Nanobody variants against a Microbacteriaceae N-acetyltransferase

Target N-acetyltransferase: MRKQEPVADDADQTTSVTRNDDESRYEIWVGGTLAGFVAFRQKPGRLSFTHTLIEPEFEGLGLGSVLVRSALDDVVASGDTIVPYCTFVQSWLKRHPEFEGTVDWKPVQQ

Starting nanobody: QVQLQESGGGLVQAGGSLRLSCAASGYTFSDYLMGWYRQAPGKEREFVAAIVPNGSMLEADSVKGRFTISRDNAKNTVYLQMNSLKPEDTAVYYCAAAEPGQSLAGGYWGQGTQVTVSS

Computed backbone of the complex, before any changes:
């Protein structure tokens, strides 16, 4: 599969989130720079979030939360069950009880 | 408890290549985020590259296209292939490891290996 460059959102802020299936991750881009990602493992009907990385110079700007919300919304649109191995995603879900996606917490205890 | 040992540093001419290795012990390597930082004299430590267990990676813009991070989970080792080296790449290179959800900078660090690129 061919990778695609992210597209800038608008003139005020060029933050965008894209799904990269070739790298198995959701990516957050700032001004053409890859600022971070959340890695996943896809199985039929289930998507496990495994690791989140924000490049250190982009930390503290709320980009991790933007990335995770966008990734979670995309997974919900696909109809997959979310398995949140990544503690960043776990923390986000605990802070957002209004999130309406299907989340399987049982494997996280392993 | 977690121990990281870097190797492969040395003196190299500009345009040359080096491959750094970081062997990890004392923990389950397969779950950890691994990466490299560097610190030149008089400068702050800066991010170079990171790789997660599934092979996804992120490289700093200053090294993109020249450095490649990789990992071998069977050997508990992470590598940094450095090509097209420049004098500006001269620094002590540190291996780092982080638990899931922890930032790489806040994790475990090796002792560092010196890379010197002469013109």
């Amino acid at each position: 599969m061919r990778k695609q460059e992210p597209v800038a959102d608008d003139a005020d802020q060029t933050t965008s989130v894209t799904r990269n299936d070739d790298e198995s991750r959701y990516e957050i881009w700032v001004g053409g720079t890859l600022a971070g990602f959340v890695a996943f493992r896809q199985k039929p009907g289930r998507l496990s979030f495994t690791h989140t990385l924000i490049e250190p110079e982009f930390e503290g700007l709320g980009l991790g939360s933007v990335l995770v919300r966008s990734a979670l919304d995309d997974v919900v649109a696909s109809g997959d069950t979310i398995v949140p191995y990544c503690t960043f995603v776990q923390s986000w879900l605990k802070r957002h009880p209004e999130f309406e996606g299907t989340v399987d917490w049982k494997p996280v205890q392993q | 408890q977690v121990q990281l040992q870097e190797s492969g540093g040395g003196l190299v001419q500009a345009g040359g290549s080096l491959r750094l290795s970081c062997a990890a012990s004392g923990y389950t390597f397969s779950d950890y985020l691994m990466g490299w930082y560097r610190q030149a004299p008089g400068k702050e430590r800066e991010f170079v590259a990171a790789i997660v267990p599934n092979g996804s990676m992120l490289e700093a813009d200053s090294v993109k296209g020249r450095f490649t991070i990789s990992r071998d989970n069977a050997k508990n080792t992470v590598y940094l292939q450095m090509n097209s080296l420049k004098p500006e790449d001269t620094a002590v290179y540190y291996c780092a490891a982080a638990e899931p959800g922890q930032s790489l900078a806040g994790g475990y660090w090796g002792q560092g290996t010196q890379v010197t690129v002469s013109s």

The site spans target strands carrying R25, L34, F37, H51 and L53, and the adjoining loop and helix residues from E55 to E59. At the start, the binder's CDR2 lies against the strands, its framework meets target T33, E55 and P56, and its CDR3 reaches target T87.

All structures and binding outcomes here are computed predictions, not measurements. Numbering is sequential along each chain, not an antibody scheme, and residues are the binder's unless marked as the target's. Each step is compared with the parent sequence, the best design up to that point.

1. It would seem that D31Y with V52P leaves predicted affinity lower. In the parent, V52 rests against target F37 and H51, while D31 in CDR1 only grazes that histidine. The variant has no reliable pose. Proline may distort CDR2, but the two changes cannot be separated, and neither is kept.

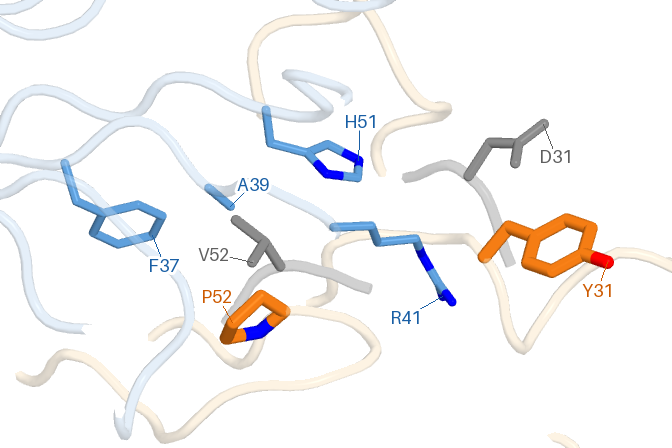
V52P and D31Y near target F37, A39, R41 and H51, with old side chains in gray, new ones in orange and target residues in blue. Here and below, any dashes link polar atoms that lie close in one sampled model; the description keeps to bonds found in a majority of the models.

2. The modelled interaction between the target and the L33M, P100H variant is essentially unaffected. L33 in CDR1 brushes target L53, and P100 in CDR3 brushes target T87. Such marginal contacts may explain the tolerance, although the variant cannot be placed with confidence. The parent sequence stays.

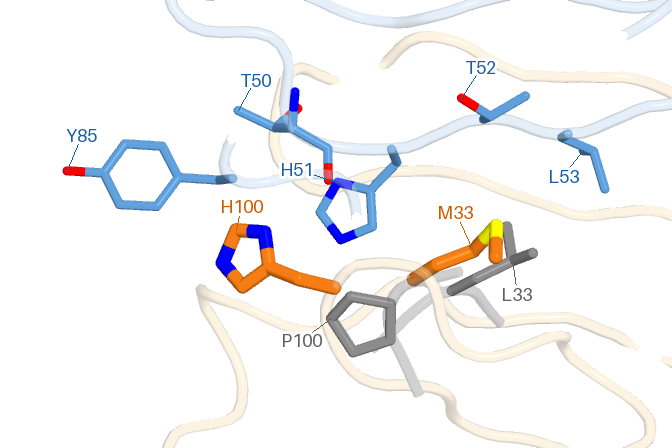
P100H and L33M, with target T50, H51, T52, L53 and Y85.

3. Introducing M57S is expected to raise binding. This CDR2 position hydrogen-bonds to target R25 through its backbone both before and after, and neighbouring L58 loses its packing against target L53. The contacts do not explain the gain, though a smaller side chain may suit the loop. M57S is carried forward.

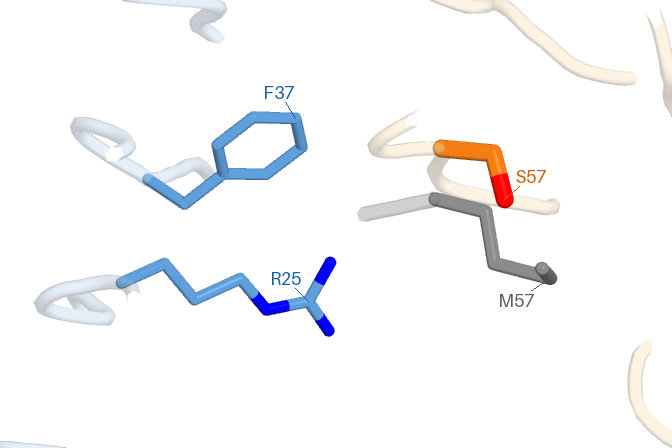
M57S beside target R25 and F37.

4. Predicted binding after S57T is much weaker. Serine's backbone bonds to target R25, whereas the threonine variant yields no dependable pose. Threonine adds only a methyl group, but branching so near the backbone may disfavor the conformation this loop needs. Serine remains.

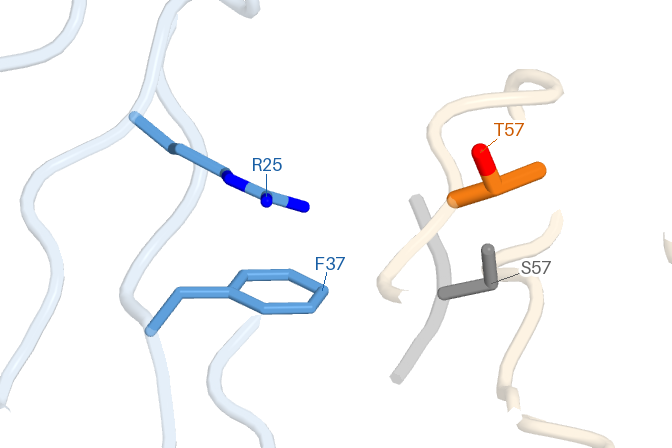
S57T beside target R25 and F37.

5. V52S appears to leave computed affinity far lower, and is dropped. Valine sits against the rings of target F37 and H51. The variant's placement is uncertain, but a small polar serine probably gives up nonpolar packing in the middle of the site.

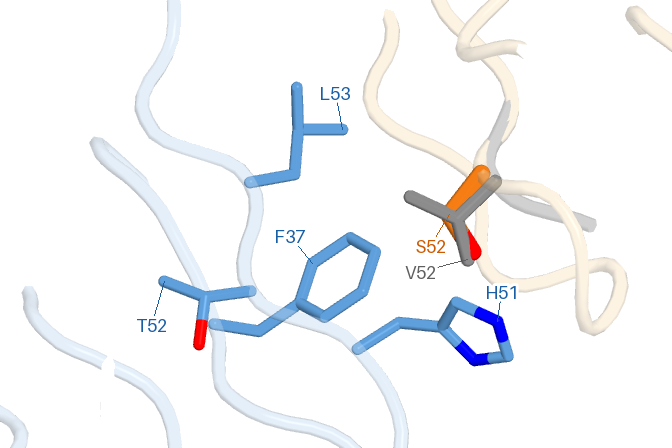
V52S laid onto the parent's pose, with target F37, H51, T52 and L53.

6. With N54I and S57T, the predicted interaction suffers. N54 in CDR2 lightly touches target A39, T50 and H51; I54 instead meets target S24 in a shifted pose. T57 keeps the backbone bond to target R25, and L58 regains target L53. However, A50, V52 and S56 lose their packing on target L53, H51 and F37 respectively, which plausibly outweighs the gains. Neither change is kept.

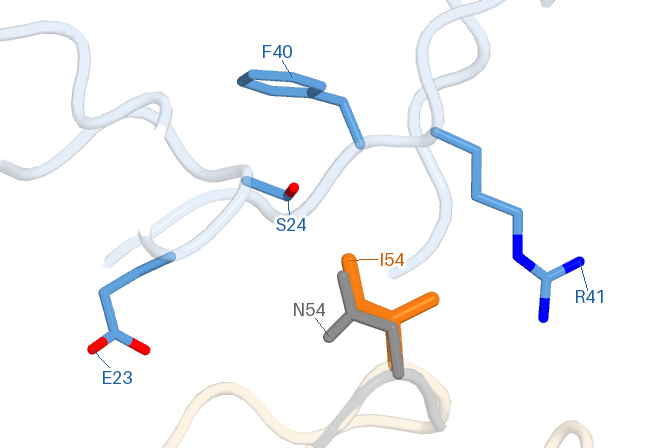
N54I with the old binder laid onto the new pose, near target E23, S24, F40 and R41.

7. Introducing P53Q and L58K is predicted to lower binding sharply. Within the parent's CDR2, P53 lies against target H51, and L58 against target L34, F37 and E55. No trustworthy pose emerges for the variant. Both changes put polar groups where nonpolar side chains were packed, so either could be responsible. Both are discarded.

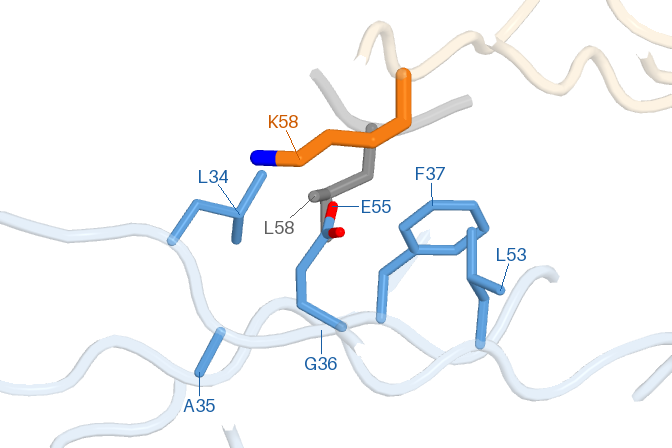
L58K among target L34, F37, L53 and E55.

8. Modelled binding after P53L and S103Y is much weaker. P53 contacts target H51, while S103 in CDR3 just reaches target E59; the new contacts are unresolved. Losing proline's rigidity may unsettle CDR2, or tyrosine may be too bulky at 103. The parent sequence stands.

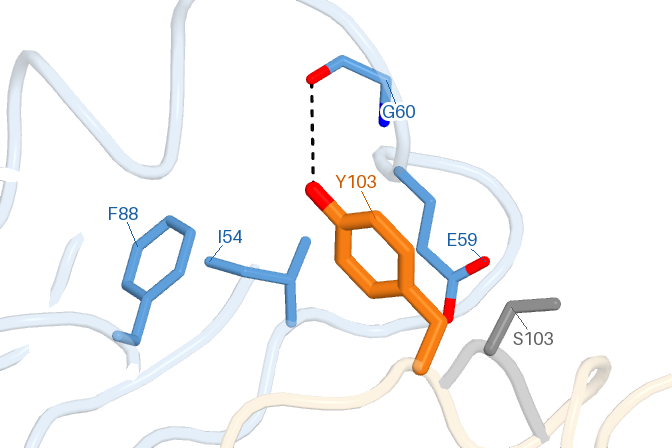
S103Y near target I54, E59, G60 and F88.

9. It would seem that L58R leaves predicted affinity far lower. Leucine fits against target L34, F37 and E55. Arginine could in principle pair with that glutamate, but no convincing pose supports this, and the largely hydrophobic surroundings probably accommodate a charge poorly. Leucine is retained.

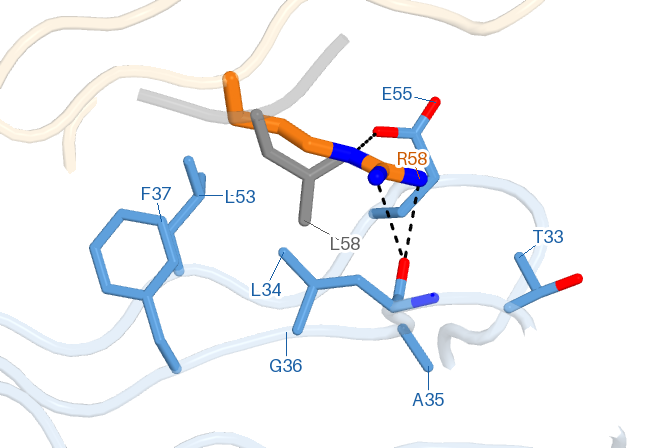
L58R among target T33, L34, F37, L53 and E55.

10. The computed interaction between the target and the L33T, S56M variant benefits. S56 packs against target F37 alone, whereas M56 spans target R25, F37 and A39. Binder position 33, packed against target L53 in this parent, now only skims it. Elsewhere, the F47 backbone gains a hydrogen bond to target E57, S103 gains one to target E59, and L58 recovers target L53. Methionine's flexible, nonpolar reach is a plausible contributor, but this step does not isolate it. Both changes are carried forward.

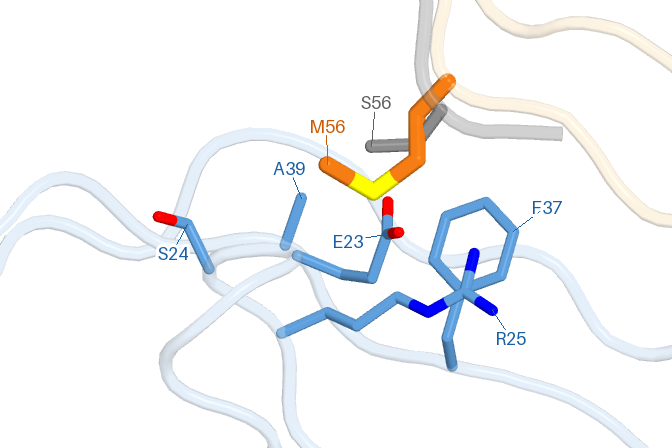
S56M with target E23, S24, R25, F37 and A39.

11. Introducing N54T and S103E is expected to lower binding greatly. In the current parent, N54 both packs against and hydrogen-bonds to target H51, and S103 bonds to target E59. The variant has no settled pose. Both bonds are at risk, and E103 may repel the target glutamate. Neither change is adopted.

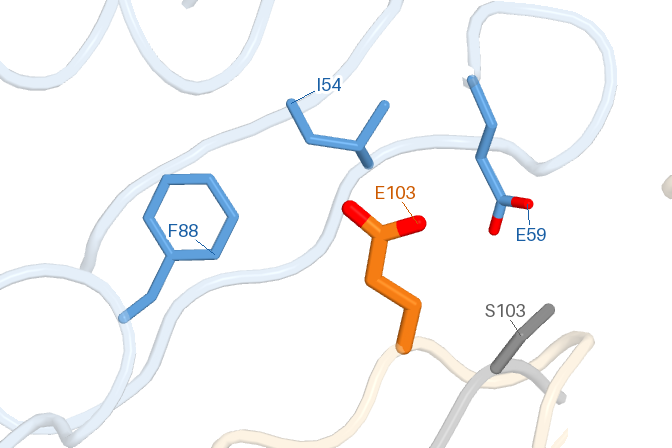
S103E near target I54, E59 and F88.

12. Binding after L58D is predicted to be far weaker. Leucine now contacts target L34, G36, F37, L53 and E55. Aspartate cannot be placed reliably, but would presumably cover less surface and bring a negative charge near target E55. With step 9, this suggests that the patch disfavors charge of either sign. L58 stays.

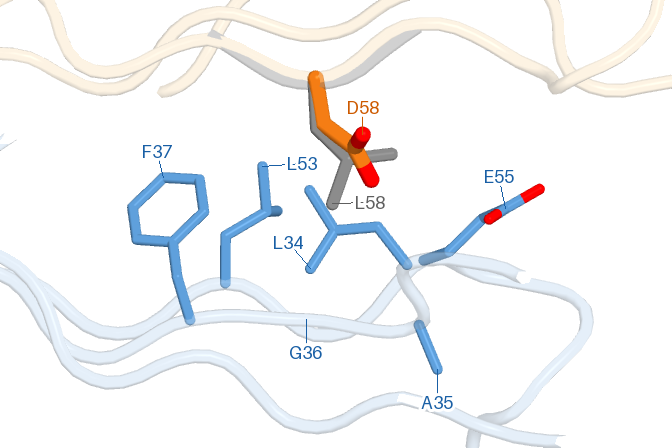
L58D laid onto the parent's pose, with target L34, G36, F37, L53 and E55.

13. M56W with S103R appears to leave modelled affinity much lower. The parent has M56 across target R25, F37 and A39, and S103 bonded to target E59; the variant's contacts are uncertain. A rigid indole may not fit where methionine does, and arginine, despite its complementary charge, may be too long. Both are set aside.

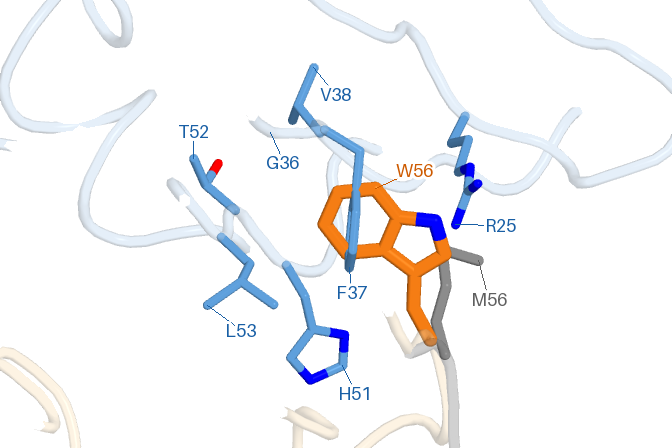
M56W laid onto the parent's pose, with target R25, F37, H51 and L53.

14. The predicted interaction between the target and the T33D, S103I variant suffers badly. Binder T33 sits at the edge of target L53, and the S103 side chain offers a hydroxyl to target E59. No credible pose results. Isoleucine has no such hydroxyl, and aspartate would put a charge beside a leucine, so either may contribute. The parent sequence is unchanged.

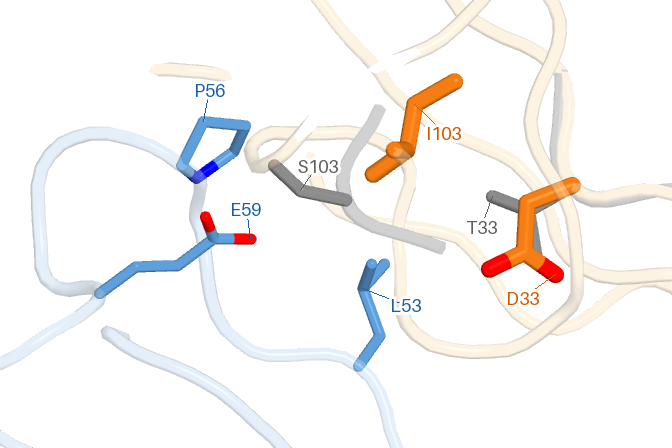
S103I and T33D laid onto the parent's pose, with target L53, P56 and E59.

15. Introducing N54D and S103E lowers computed binding steeply. The replaced residues hydrogen-bond to target H51 and E59 respectively, and the variant's arrangement is unresolved. Two added negative charges may suit this glutamate-rich site poorly. S103E also appears in step 11, but in neither case alone, so its share is unknown. The pair is dropped.

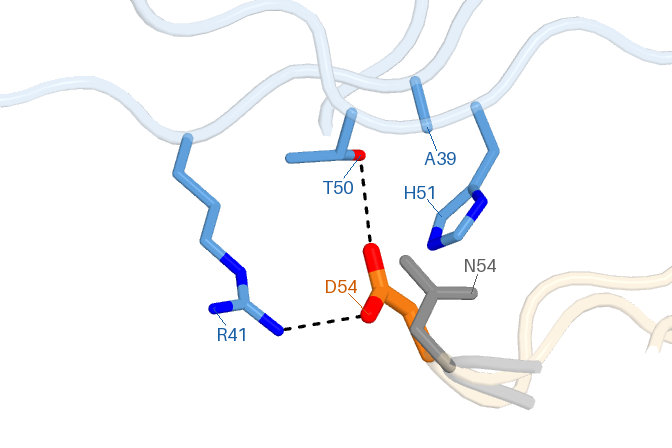
N54D near target A39, R41, T50 and H51.

16. Expected binding after N54Y and M56V is much weaker. N54 bonds to target H51, and M56 covers target R25, F37 and A39. Without a dependable pose the cause is conjecture: tyrosine may crowd the histidine, while branched valine may alter the CDR2 backbone. Neither is kept.

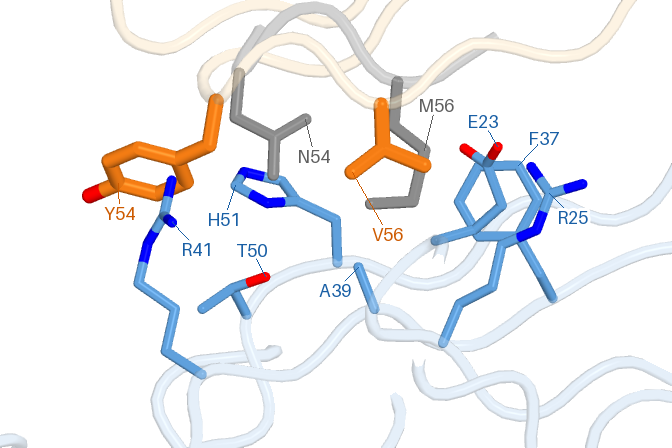
M56V and N54Y, with target R25, F37, A39, T50 and H51.

17. It would seem that M56S with Q102R leaves predicted affinity about where it was. Serine keeps target F37 but gives up target R25 and A39, and F47 loses its backbone bond to target E57. Position 102 in CDR3 makes no lasting contact as either residue. The contacts do not explain the even result, which cautions against crediting step 10 to methionine alone. The parent sequence is retained.

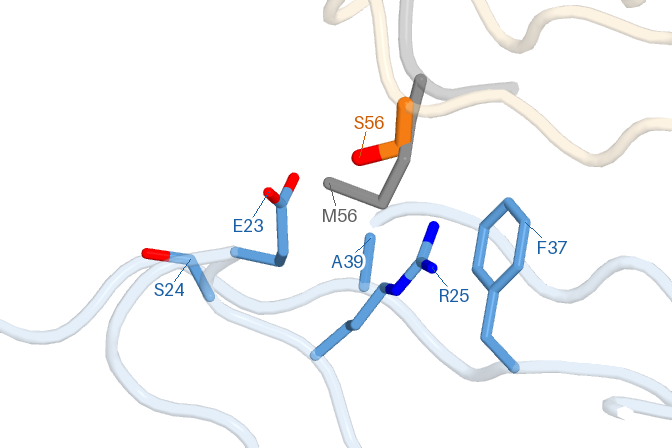
M56S with target E23, S24, R25, F37 and A39.

18. With S57G and A105K, the modelled interaction benefits. A105 in CDR3 has no stable contact, whereas K105 lies against target P56 and hydrogen-bonds to its backbone. G57 loses the backbone bond to target R25 and only grazes target R25 and F37. Lysine's reach may add an anchor, and glycine may relax CDR2, but their contributions are not separated. Both are carried forward.

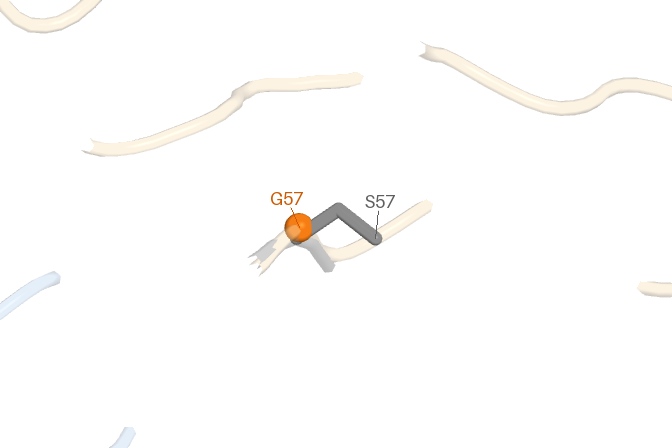
S57G, with no target residue close enough to be drawn.

19. Introducing G101Y and S103M is predicted to lower binding. G101 in CDR3 scarcely meets target T87 in this parent, while Y101 packs against it and bonds to its backbone. M103 replaces the hydrogen bond to target E59 with simple packing, and K105 no longer packs against target P56. These losses may outweigh the new tyrosine contacts. Neither change is kept.

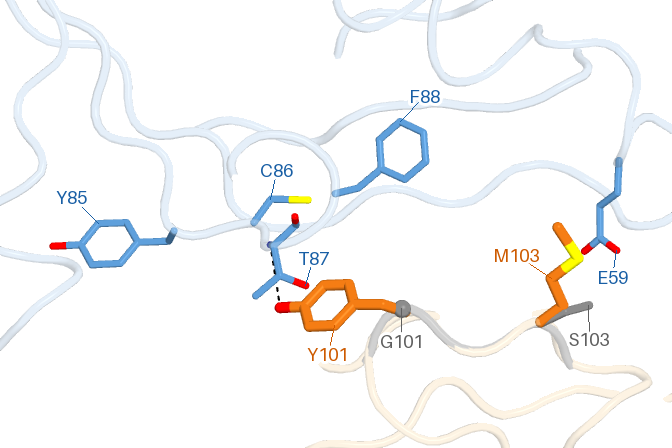
G101Y and S103M, with target E59, Y85, C86, T87 and F88.

The best design of the series comes from step 18 and differs from the start by L33T, S56M, M57G and A105K. Its predicted binding is far better than the starting nanobody's, and its interface is modelled with moderate confidence.

Final nanobody: QVQLQESGGGLVQAGGSLRLSCAASGYTFSDYTMGWYRQAPGKEREFVAAIVPNGMGLEADSVKGRFTISRDNAKNTVYLQMNSLKPEDTAVYYCAAAEPGQSLKGGYWGQGTQVTVSS

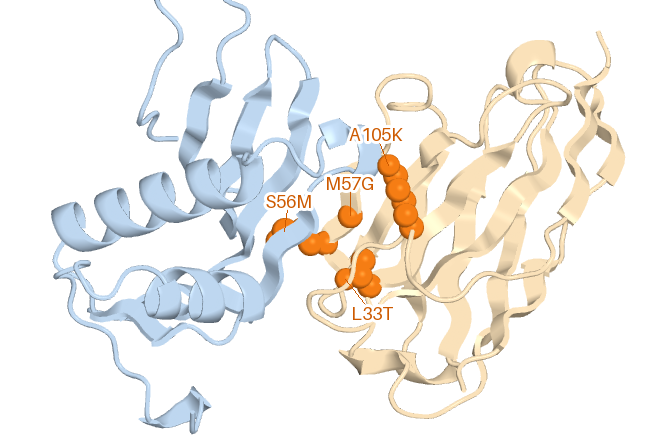
The whole final complex, with the target pale blue, the binder pale orange and side chains that differ from the start as orange spheres.

For this target, the predictions favor a nonpolar CDR2 face over target L34, F37, H51 and L53. The clearest evidence is for valine at 52 and leucine at 58, where the single polar or charged replacements tried are all very costly. A50, P53 and N54 complete that face, although 50 is untested and the other two are changed only in pairs. Methionine at 56 extends the packing to target R25 and A39, but serine does about as well alongside Q102R. Position 57 appears to prefer a small, unbranched residue, serine or glycine.

Around this core, the favored design keeps the untested framework contacts: Y37 and F47 on target P56, and D61 bonded to target T33. From CDR3, the predictions favor a small hydrogen-bond donor at 103 facing target E59, and a lysine at 105 reaching the backbone of target P56, both on the evidence of paired changes.

The predictions argue most directly against charge at 58, serine at 52 and threonine at 57. Less directly, they argue against replacing P53, N54 or S103, and against tryptophan or valine at 56. New contacts at the rim that come at the expense of existing ones, as in steps 6 and 19, are no assurance of better predicted binding.